Nanobody edits against a STAS/SEC14 domain-containing protein

The target is a STAS/SEC14 domain-containing protein from Paraglaciecola, and the sequence used may be just one domain of it. The site is a helical surface and an adjoining loop, with a mixture of hydrophobic, polar and charged side chains.

Target sequence: MNMTKPLDDSPAHFKIRISERLIVVRTKGTWTLQTDMAYLSELGEAMHSMRGNTWAVLVDMRGWVVPETVSSSPFKLKAQLDRRNQKLECWIVDDMEQGNALLPYFQASGIVPKRFLDPTDAIAYLHHAKFVNDKVSFEQLNGLLERD

The starting binder is a nanobody of 125 residues: QVQLVETGGGLVQAGGSLRLSCAASGRTFSSYNMAWFRQAPGTEREFVALIMRFSVTFYADSVKGRFVISRDNDKNMAYLQMNSLKSEDTAIYYCGAAATRAYENLVSPESYAYWGQGTQVTVSS

Numbering runs sequentially along each chain and follows no antibody scheme. Every structure and every effect on binding here comes from a model's predictions, and none was measured. Each mutant is built on and compared with the reference, the best design so far. Edited residues always belong to the binder, whose antigen-binding loops are called CDRs.

1. Problem. In CDR2, Val56 rests against target Leu81 and Tyr59 against target Gln80, while Arg101 in CDR3 has no lasting contact. What follows from Val56Ala, Tyr59Gln and Arg101Lys? Solution. Computed binding goes down sharply, and the starting design remains the reference. The model cannot place the mutant reliably. Alanine may be too short to reach Leu81, though losing the ring at 59 could also matter.

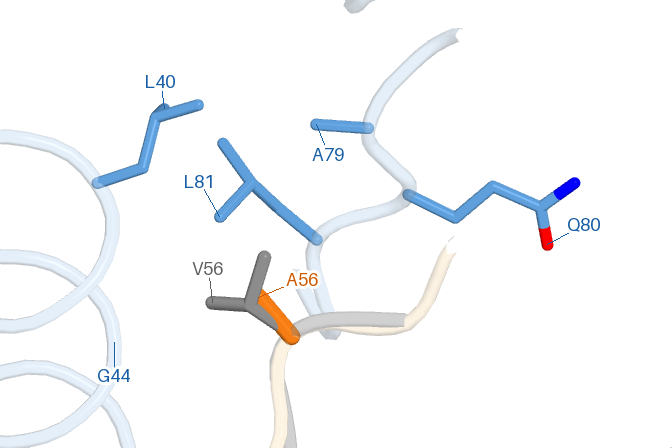
Val56Ala laid onto the earlier pose near target Leu40, Gln80 and Leu81, with the old side chain gray, the new one orange and target residues blue. In every panel, a dashed line is a polar contact in that particular model; the text counts only contacts that most of the models share.

2. Problem. Ser55 in CDR2 grazes target Gly44, Gln80 and Asp82, and Tyr103 in CDR3 lies on target Met37 and Ala38. How does a mutant with Ser55Gly and Tyr103Leu fare? Solution. It is strongly disfavored by the calculation and is dropped. No dependable binding position emerges. Leucine may cover the helix less well than a flat ring, and glycine may loosen CDR2.

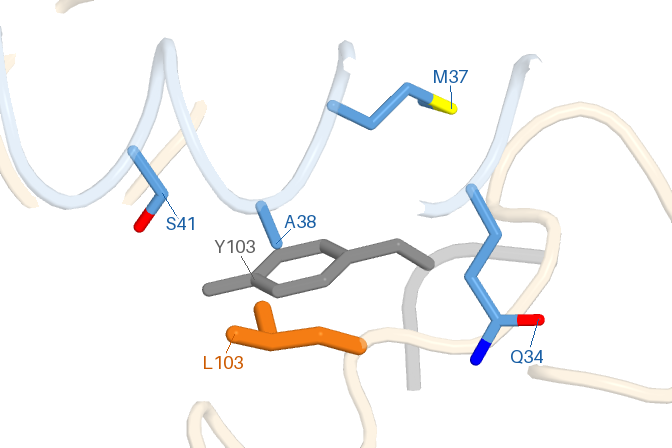
Tyr103Leu beside target Gln34, Met37, Ala38 and Ser41.

3. Problem. Thr57 in CDR2 makes a backbone-to-backbone hydrogen bond with target Gln80, and Asn105 in CDR3 has no steady partner. What do Thr57Ile and Asn105Asp do? Solution. The pair is predicted to be very damaging, so the reference stands. The mutant's placement is uncertain. Isoleucine can make the same backbone bond, so the known contacts do not explain the loss.

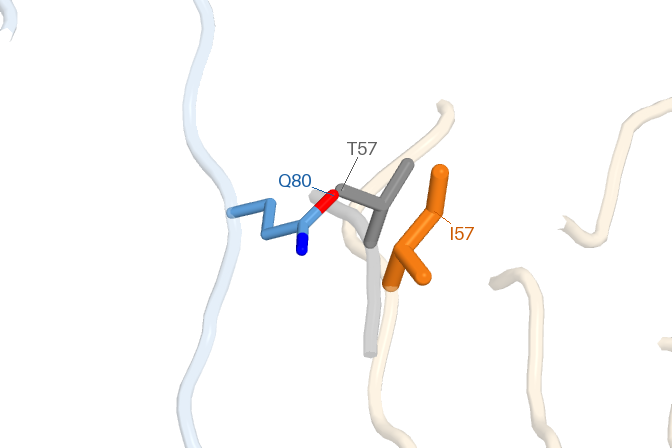
Thr57Ile next to target Gln80.

4. Problem. Phe58 in CDR2 touches target Met37 and Ala79. Tyr103 covers Met37 and Ala38, its neighbor Glu104 brushes target Gln34, and Arg101 holds no contact. What is the effect of Phe58His, Arg101Gly, Tyr103Phe and Glu104Leu? Solution. Computed binding falls steeply, and the edits are discarded. The model settles on no clear complex. Polar histidine may suit the hydrophobic surroundings of position 58 poorly, but four simultaneous edits leave the cause open.

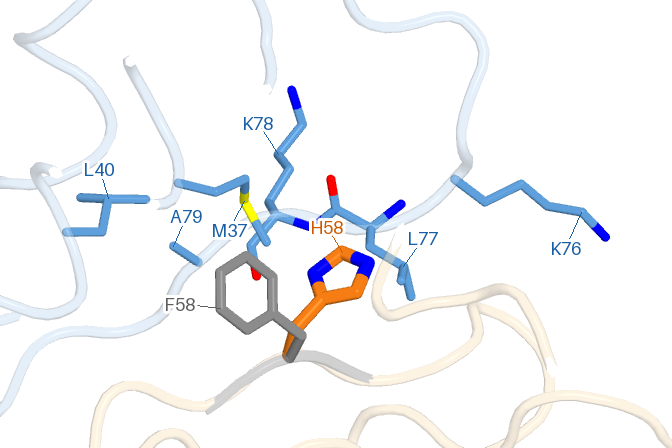
Phe58His laid onto the earlier pose, with target Met37, Leu40, Lys78 and Ala79.

5. Problem. Phe54 in CDR2 lies against target Glu45 and His48, Thr57 bonds to the Gln80 backbone, and Val107 in CDR3 touches target Phe75. How do Phe54Tyr, Thr57Ile and Val107Asp compare? Solution. This mutant is strongly favored by the calculation and becomes the reference, carrying all three edits forward. Each position keeps its partners. Elsewhere, binder Phe47 and Leu106 gain contact with Phe75, and Glu104 gains a backbone hydrogen bond to Gln34. Tyrosine's hydroxyl may suit its polar neighbors, although no edit is isolated and the contacts suggest no benefit from aspartate beside Phe75. Thr57Ile also appeared in mutant 3, so either Asn105Asp caused that loss or isoleucine depends on its context.

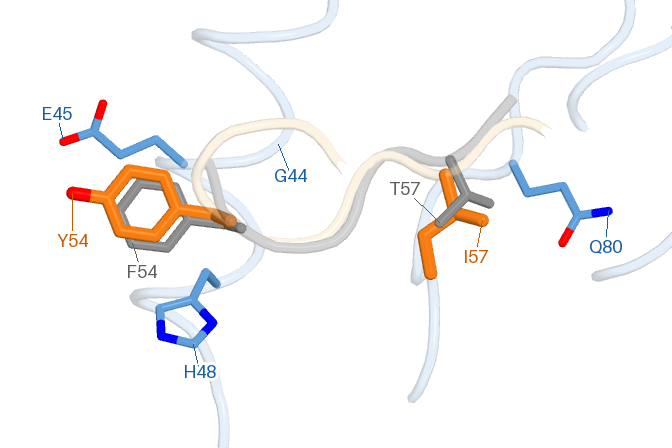
Phe54Tyr and Thr57Ile with target Gly44, Glu45, His48 and Gln80.

6. Problem. Leu50 in CDR2 touches target Phe75, and Ser55 remains at the fringe. Tyr103 now spans target Gln34, Met37, Ala38 and Ser41, hydrogen bonding to Ser41. Both it and Glu104 make backbone hydrogen bonds to Gln34. What results from Leu50Ile, Ser55Pro, Tyr103Val and Glu104Asp? Solution. The calculation disfavors them heavily, and none is kept. The binder has no trustworthy position on the target. Shortening both 103 and 104 plausibly removes much of CDR3's hold on the helix.

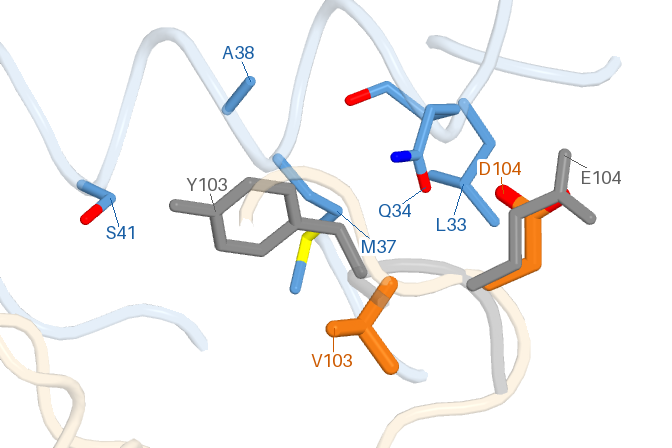
Tyr103Val and Glu104Asp laid onto the earlier pose, near target Gln34, Met37, Ala38 and Ser41.

7. Problem. Tyr54 meets target Glu45 and His48, Asp107 meets Phe75, and Thr100 in CDR3 has no regular contact. What happens with Tyr54Phe, Thr100Val and Asp107Leu? Solution. Computed binding goes down a long way, leaving the reference unchanged. Phe54 adds target Gly44 and Leu107 adds Met37, while Val100 finds no partner. The binder shifts, gaining some contacts but losing those of Leu50 with Phe75 and Phe58 with target Lys78, along with the salt bridge from binder Asp61 to Lys78. The extra hydrophobic contact may come at the price of a poorer overall fit.

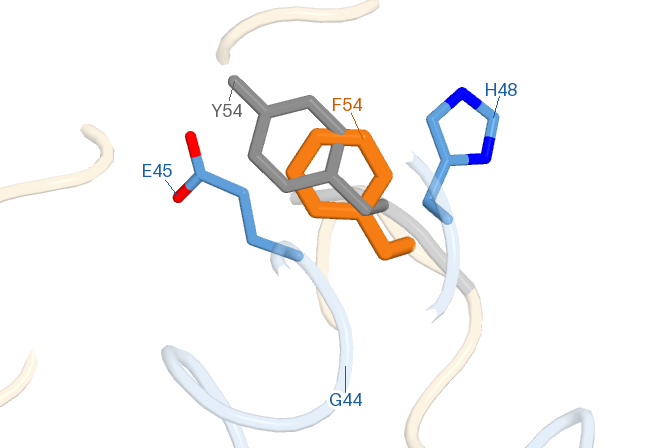
Tyr54Phe with target Gly44, Glu45 and His48.

8. Problem. Ser55 skims target Gly44, Gln80 and Asp82, and the Tyr103 ring sits on the helix, hydrogen bonded to Gln34 and Ser41. What do Ser55Pro and Tyr103Phe bring? Solution. They are predicted to be damaging and are set aside. Phe103 covers the same residues without either hydrogen bond, and Pro55 only grazes target His48 and the loop from Gln80 to Asp82. The lost bonds may matter, or proline may strain the CDR2 backbone.

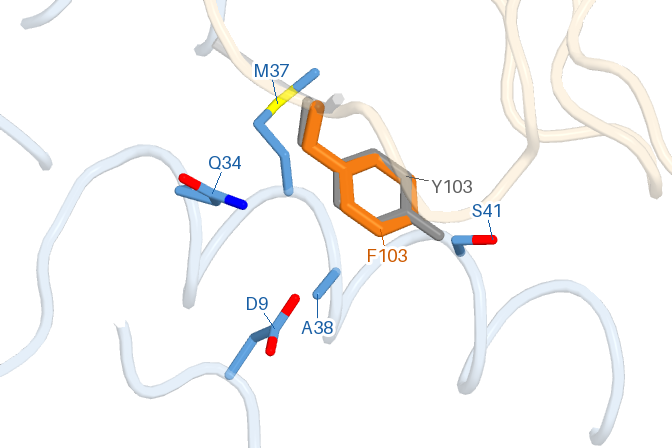
Tyr103Phe with target Gln34, Met37, Ala38 and Ser41.

9. Problem. Tyr54 rests on target Glu45 and His48, Ser55 lies at the edge of the site, Glu104 contacts Gln34, and Leu106 contacts Phe75. What is expected of Tyr54Leu, Ser55Arg, Glu104Leu and Leu106Phe? Solution. A large drop in computed binding rules this mutant out. It cannot be positioned with confidence. Leucines may be poor matches for the polar partners of 54 and 104, and the larger residues at 55 and 106 may crowd the interface.

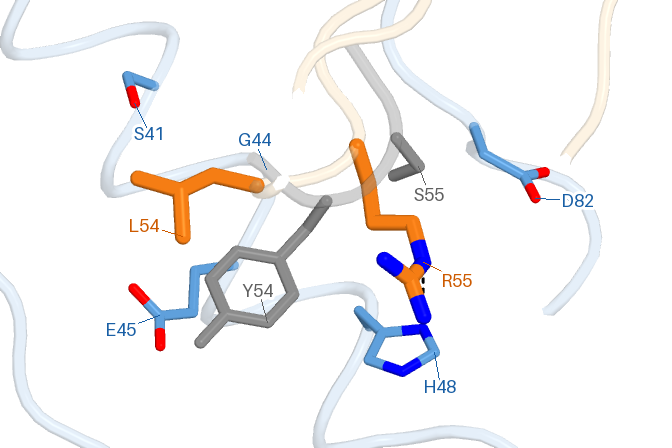
Tyr54Leu and Ser55Arg near target Gly44, Glu45, His48 and Asp82.

10. Problem. Tyr54 faces target Glu45 and His48, Phe58 reaches Met37, Phe75, Lys78 and Ala79, and Tyr103 spans the helix from Gln34 to Ser41. How do Tyr54Asp, Phe58Ile and Tyr103Leu fare? Solution. They are strongly disfavored by the calculation, and the reference holds. Asp54 brings a negative charge close to Glu45, and Ile58 loses Met37. Leu103 keeps Met37, Ala38 and the backbone bond to Gln34 but lets go of Ser41. Charge repulsion and thinner packing probably outweigh a new contact between binder Glu104 and target Leu33.

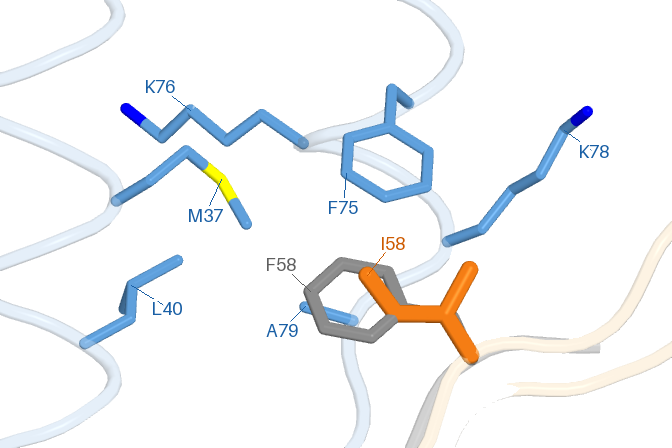
Phe58Ile among target Met37, Leu40, Phe75, Lys78 and Ala79.

11. Problem. Ile57 bonds to the target Gln80 backbone, Tyr103 and Glu104 engage the helix around Gln34, and Asp107 touches Phe75. What comes of Ile57Thr, Tyr103Gly, Glu104Lys and Asp107Phe? Solution. The prediction is for severe damage, so nothing carries forward. No reliable arrangement of the complex appears. Deleting the side chain at 103 is a likely contributor, though the edits also reverse one negative charge and remove another.

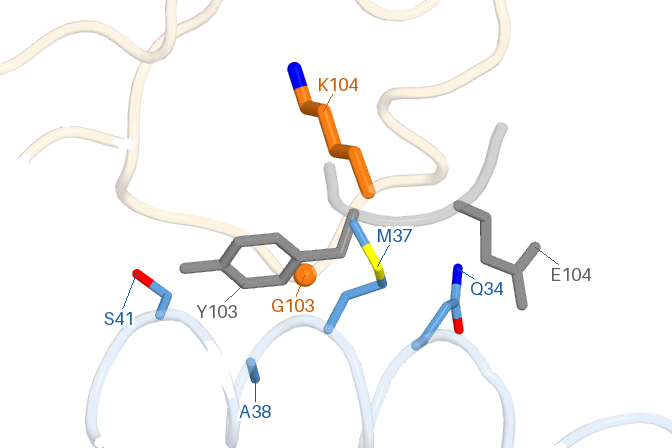
Tyr103Gly and Glu104Lys beside target Gln34, Met37, Ala38 and Ser41.

12. Problem. Tyr54 touches target Glu45 and His48, Phe58 bridges Met37 and the Phe75 region, and Arg101 in this reference makes a backbone hydrogen bond to Gln34. What about Tyr54Phe, Phe58Ile and Arg101Trp? Solution. Computed binding goes down, and the mutant is not kept. Phe54 retains its partners, and Trp101 keeps the backbone bond while reaching target Lys5 and Pro6. Ile58 again loses Met37, which suggests that a ring spans this gap better. The missing hydroxyl at 54 may also count.

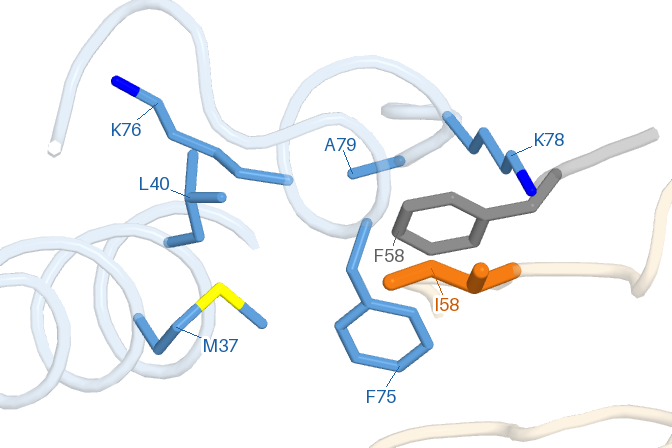
Phe58Ile with target Met37, Phe75, Lys78 and Ala79.

13. Problem. Leu50 leans on target Phe75, Ser55 brushes Gly44, Gln80 and Asp82, and Tyr59 lies against Gln80. What do Leu50Phe, Ser55Gly and Tyr59Trp do? Solution. The calculation disfavors the set by a wide margin, and the reference stays. Gly55 grazes only Gln80, which Trp59 also touches. Binder Met52 gains Met37, but Phe50 has no lasting contact and Phe58 loses Lys78. A ring at 50 may be too bulky to fit beside Phe75.

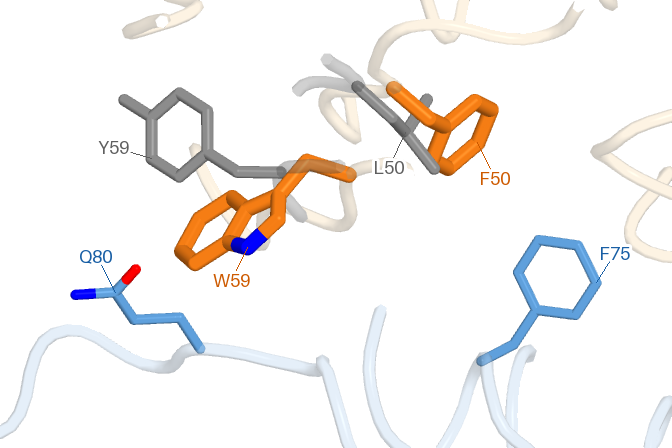
Tyr59Trp and Leu50Phe with target Phe75 and Gln80.

14. Problem. Met52 in CDR2 touches target Ser41. In CDR3, Ala102 grazes Gln34, Tyr103 covers the helix and bonds to Ser41, and Ser108 has no steady contact. What is the effect of Met52Phe, Ala102Asn, Tyr103Phe and Ser108Leu? Solution. The combination is predicted to be advantageous, and all four edits enter the new reference. Phe52 reaches target Leu40 as well as Ser41, while Asn102 and Leu108 have no lasting partners. Phe103 keeps its packing and the backbone bond to Gln34 but loses the bond to Ser41. Added hydrophobic contact at 52 may explain the gain. The hydroxyl at 103 seems dispensable here, which makes proline the likelier problem in mutant 8.

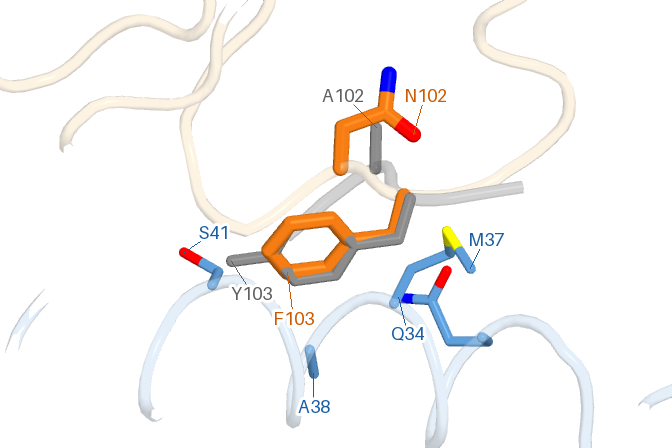
Tyr103Phe and Ala102Asn near target Gln34, Met37, Ala38 and Ser41.

15. Problem. Tyr59 rests against target Gln80, and Ala98 at the base of CDR3 has no steady target contact. How do Tyr59Pro and Ala98Ile compare? Solution. Computed binding goes up, and this mutant becomes the reference. Pro59 keeps Gln80, and Ile98 still has no partner. Binder Phe47 gains target Lys78, Ile57 now packs against Gln80, and Phe58 gains Leu40. Either edit could be helping CDR2 settle closer, proline by stiffening the backbone or isoleucine by filling space within the binder.

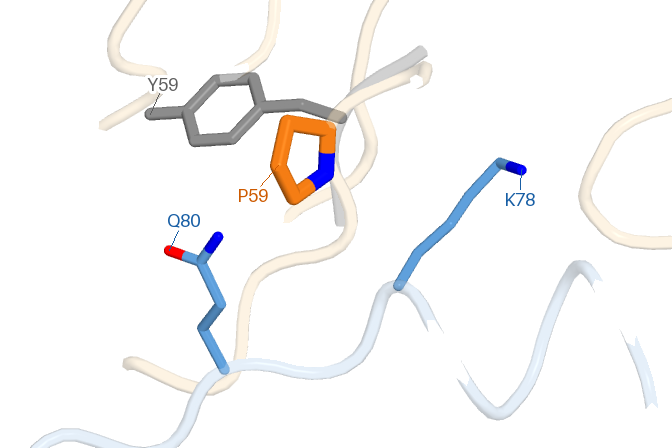
Tyr59Pro beside target Lys78 and Gln80.

16. Problem. Tyr54 lies on target Glu45 and His48, and Ser55 lightly touches His48, Gln80 and Asp82. What follows from Tyr54Trp and Ser55Asn? Solution. The pair is predicted to be tolerated, with essentially no change in binding, so the reference is retained. Trp54 keeps both partners and adds Gly44, while Asn55 grazes His48 and Gln80. Like tyrosine, tryptophan offers a ring with a polar group, which may be what this spot needs.

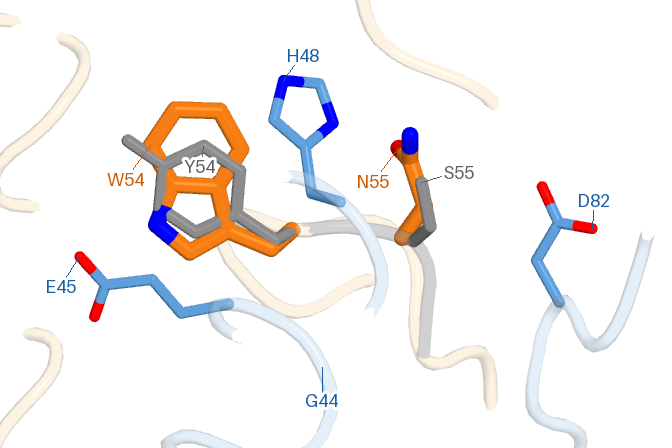
Tyr54Trp and Ser55Asn with target Gly44, Glu45, His48 and Asp82.

The best design overall is mutant 15, which is predicted to bind far better than the start and has a confidently modelled interface. It carries Met52Phe, Phe54Tyr, Thr57Ile, Tyr59Pro, Ala98Ile, Ala102Asn, Tyr103Phe, Val107Asp and Ser108Leu.

Final sequence: QVQLVETGGGLVQAGGSLRLSCAASGRTFSSYNMAWFRQAPGTEREFVALIFRYSVIFPADSVKGRFVISRDNDKNMAYLQMNSLKSEDTAIYYCGAIATRNFENLDLPESYAYWGQGTQVTVSS

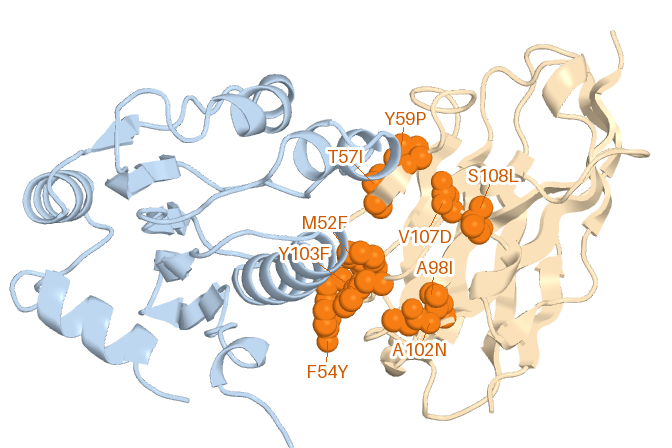
The whole final complex, with the target pale blue, the binder pale orange and side chains that differ from the start as orange spheres.

Because the edits came in groups, the preferences of this target are inferences. The predictions favor aromatic rings against its helical face: binder Phe103 over Gln34, Met37, Ala38 and Ser41, Phe52 against Met37, Leu40 and Ser41, and Phe58 linking Met37 and Leu40 to Phe75, Lys78 and Ala79. Beside target Glu45 and His48, they favor tyrosine at 54, with tryptophan tolerated.

Around target Phe75, the favored design keeps binder Phe47, Leu50, Leu106 and Asp107, with framework Asp61 forming a salt bridge to Lys78. Along the target loop, Val56 covers Leu81, Ile57 bonds to the Gln80 backbone and Pro59 rests against Gln80. Glu104 stays beside target Gln34.

The predictions argue against a negative charge at 54, nonaromatic residues at 103, isoleucine or histidine at 58, and glycine, proline or arginine at 55. Every mutant that replaced Leu50 or Glu104, or put a large hydrophobic residue at 107, was also strongly disfavored by the calculation.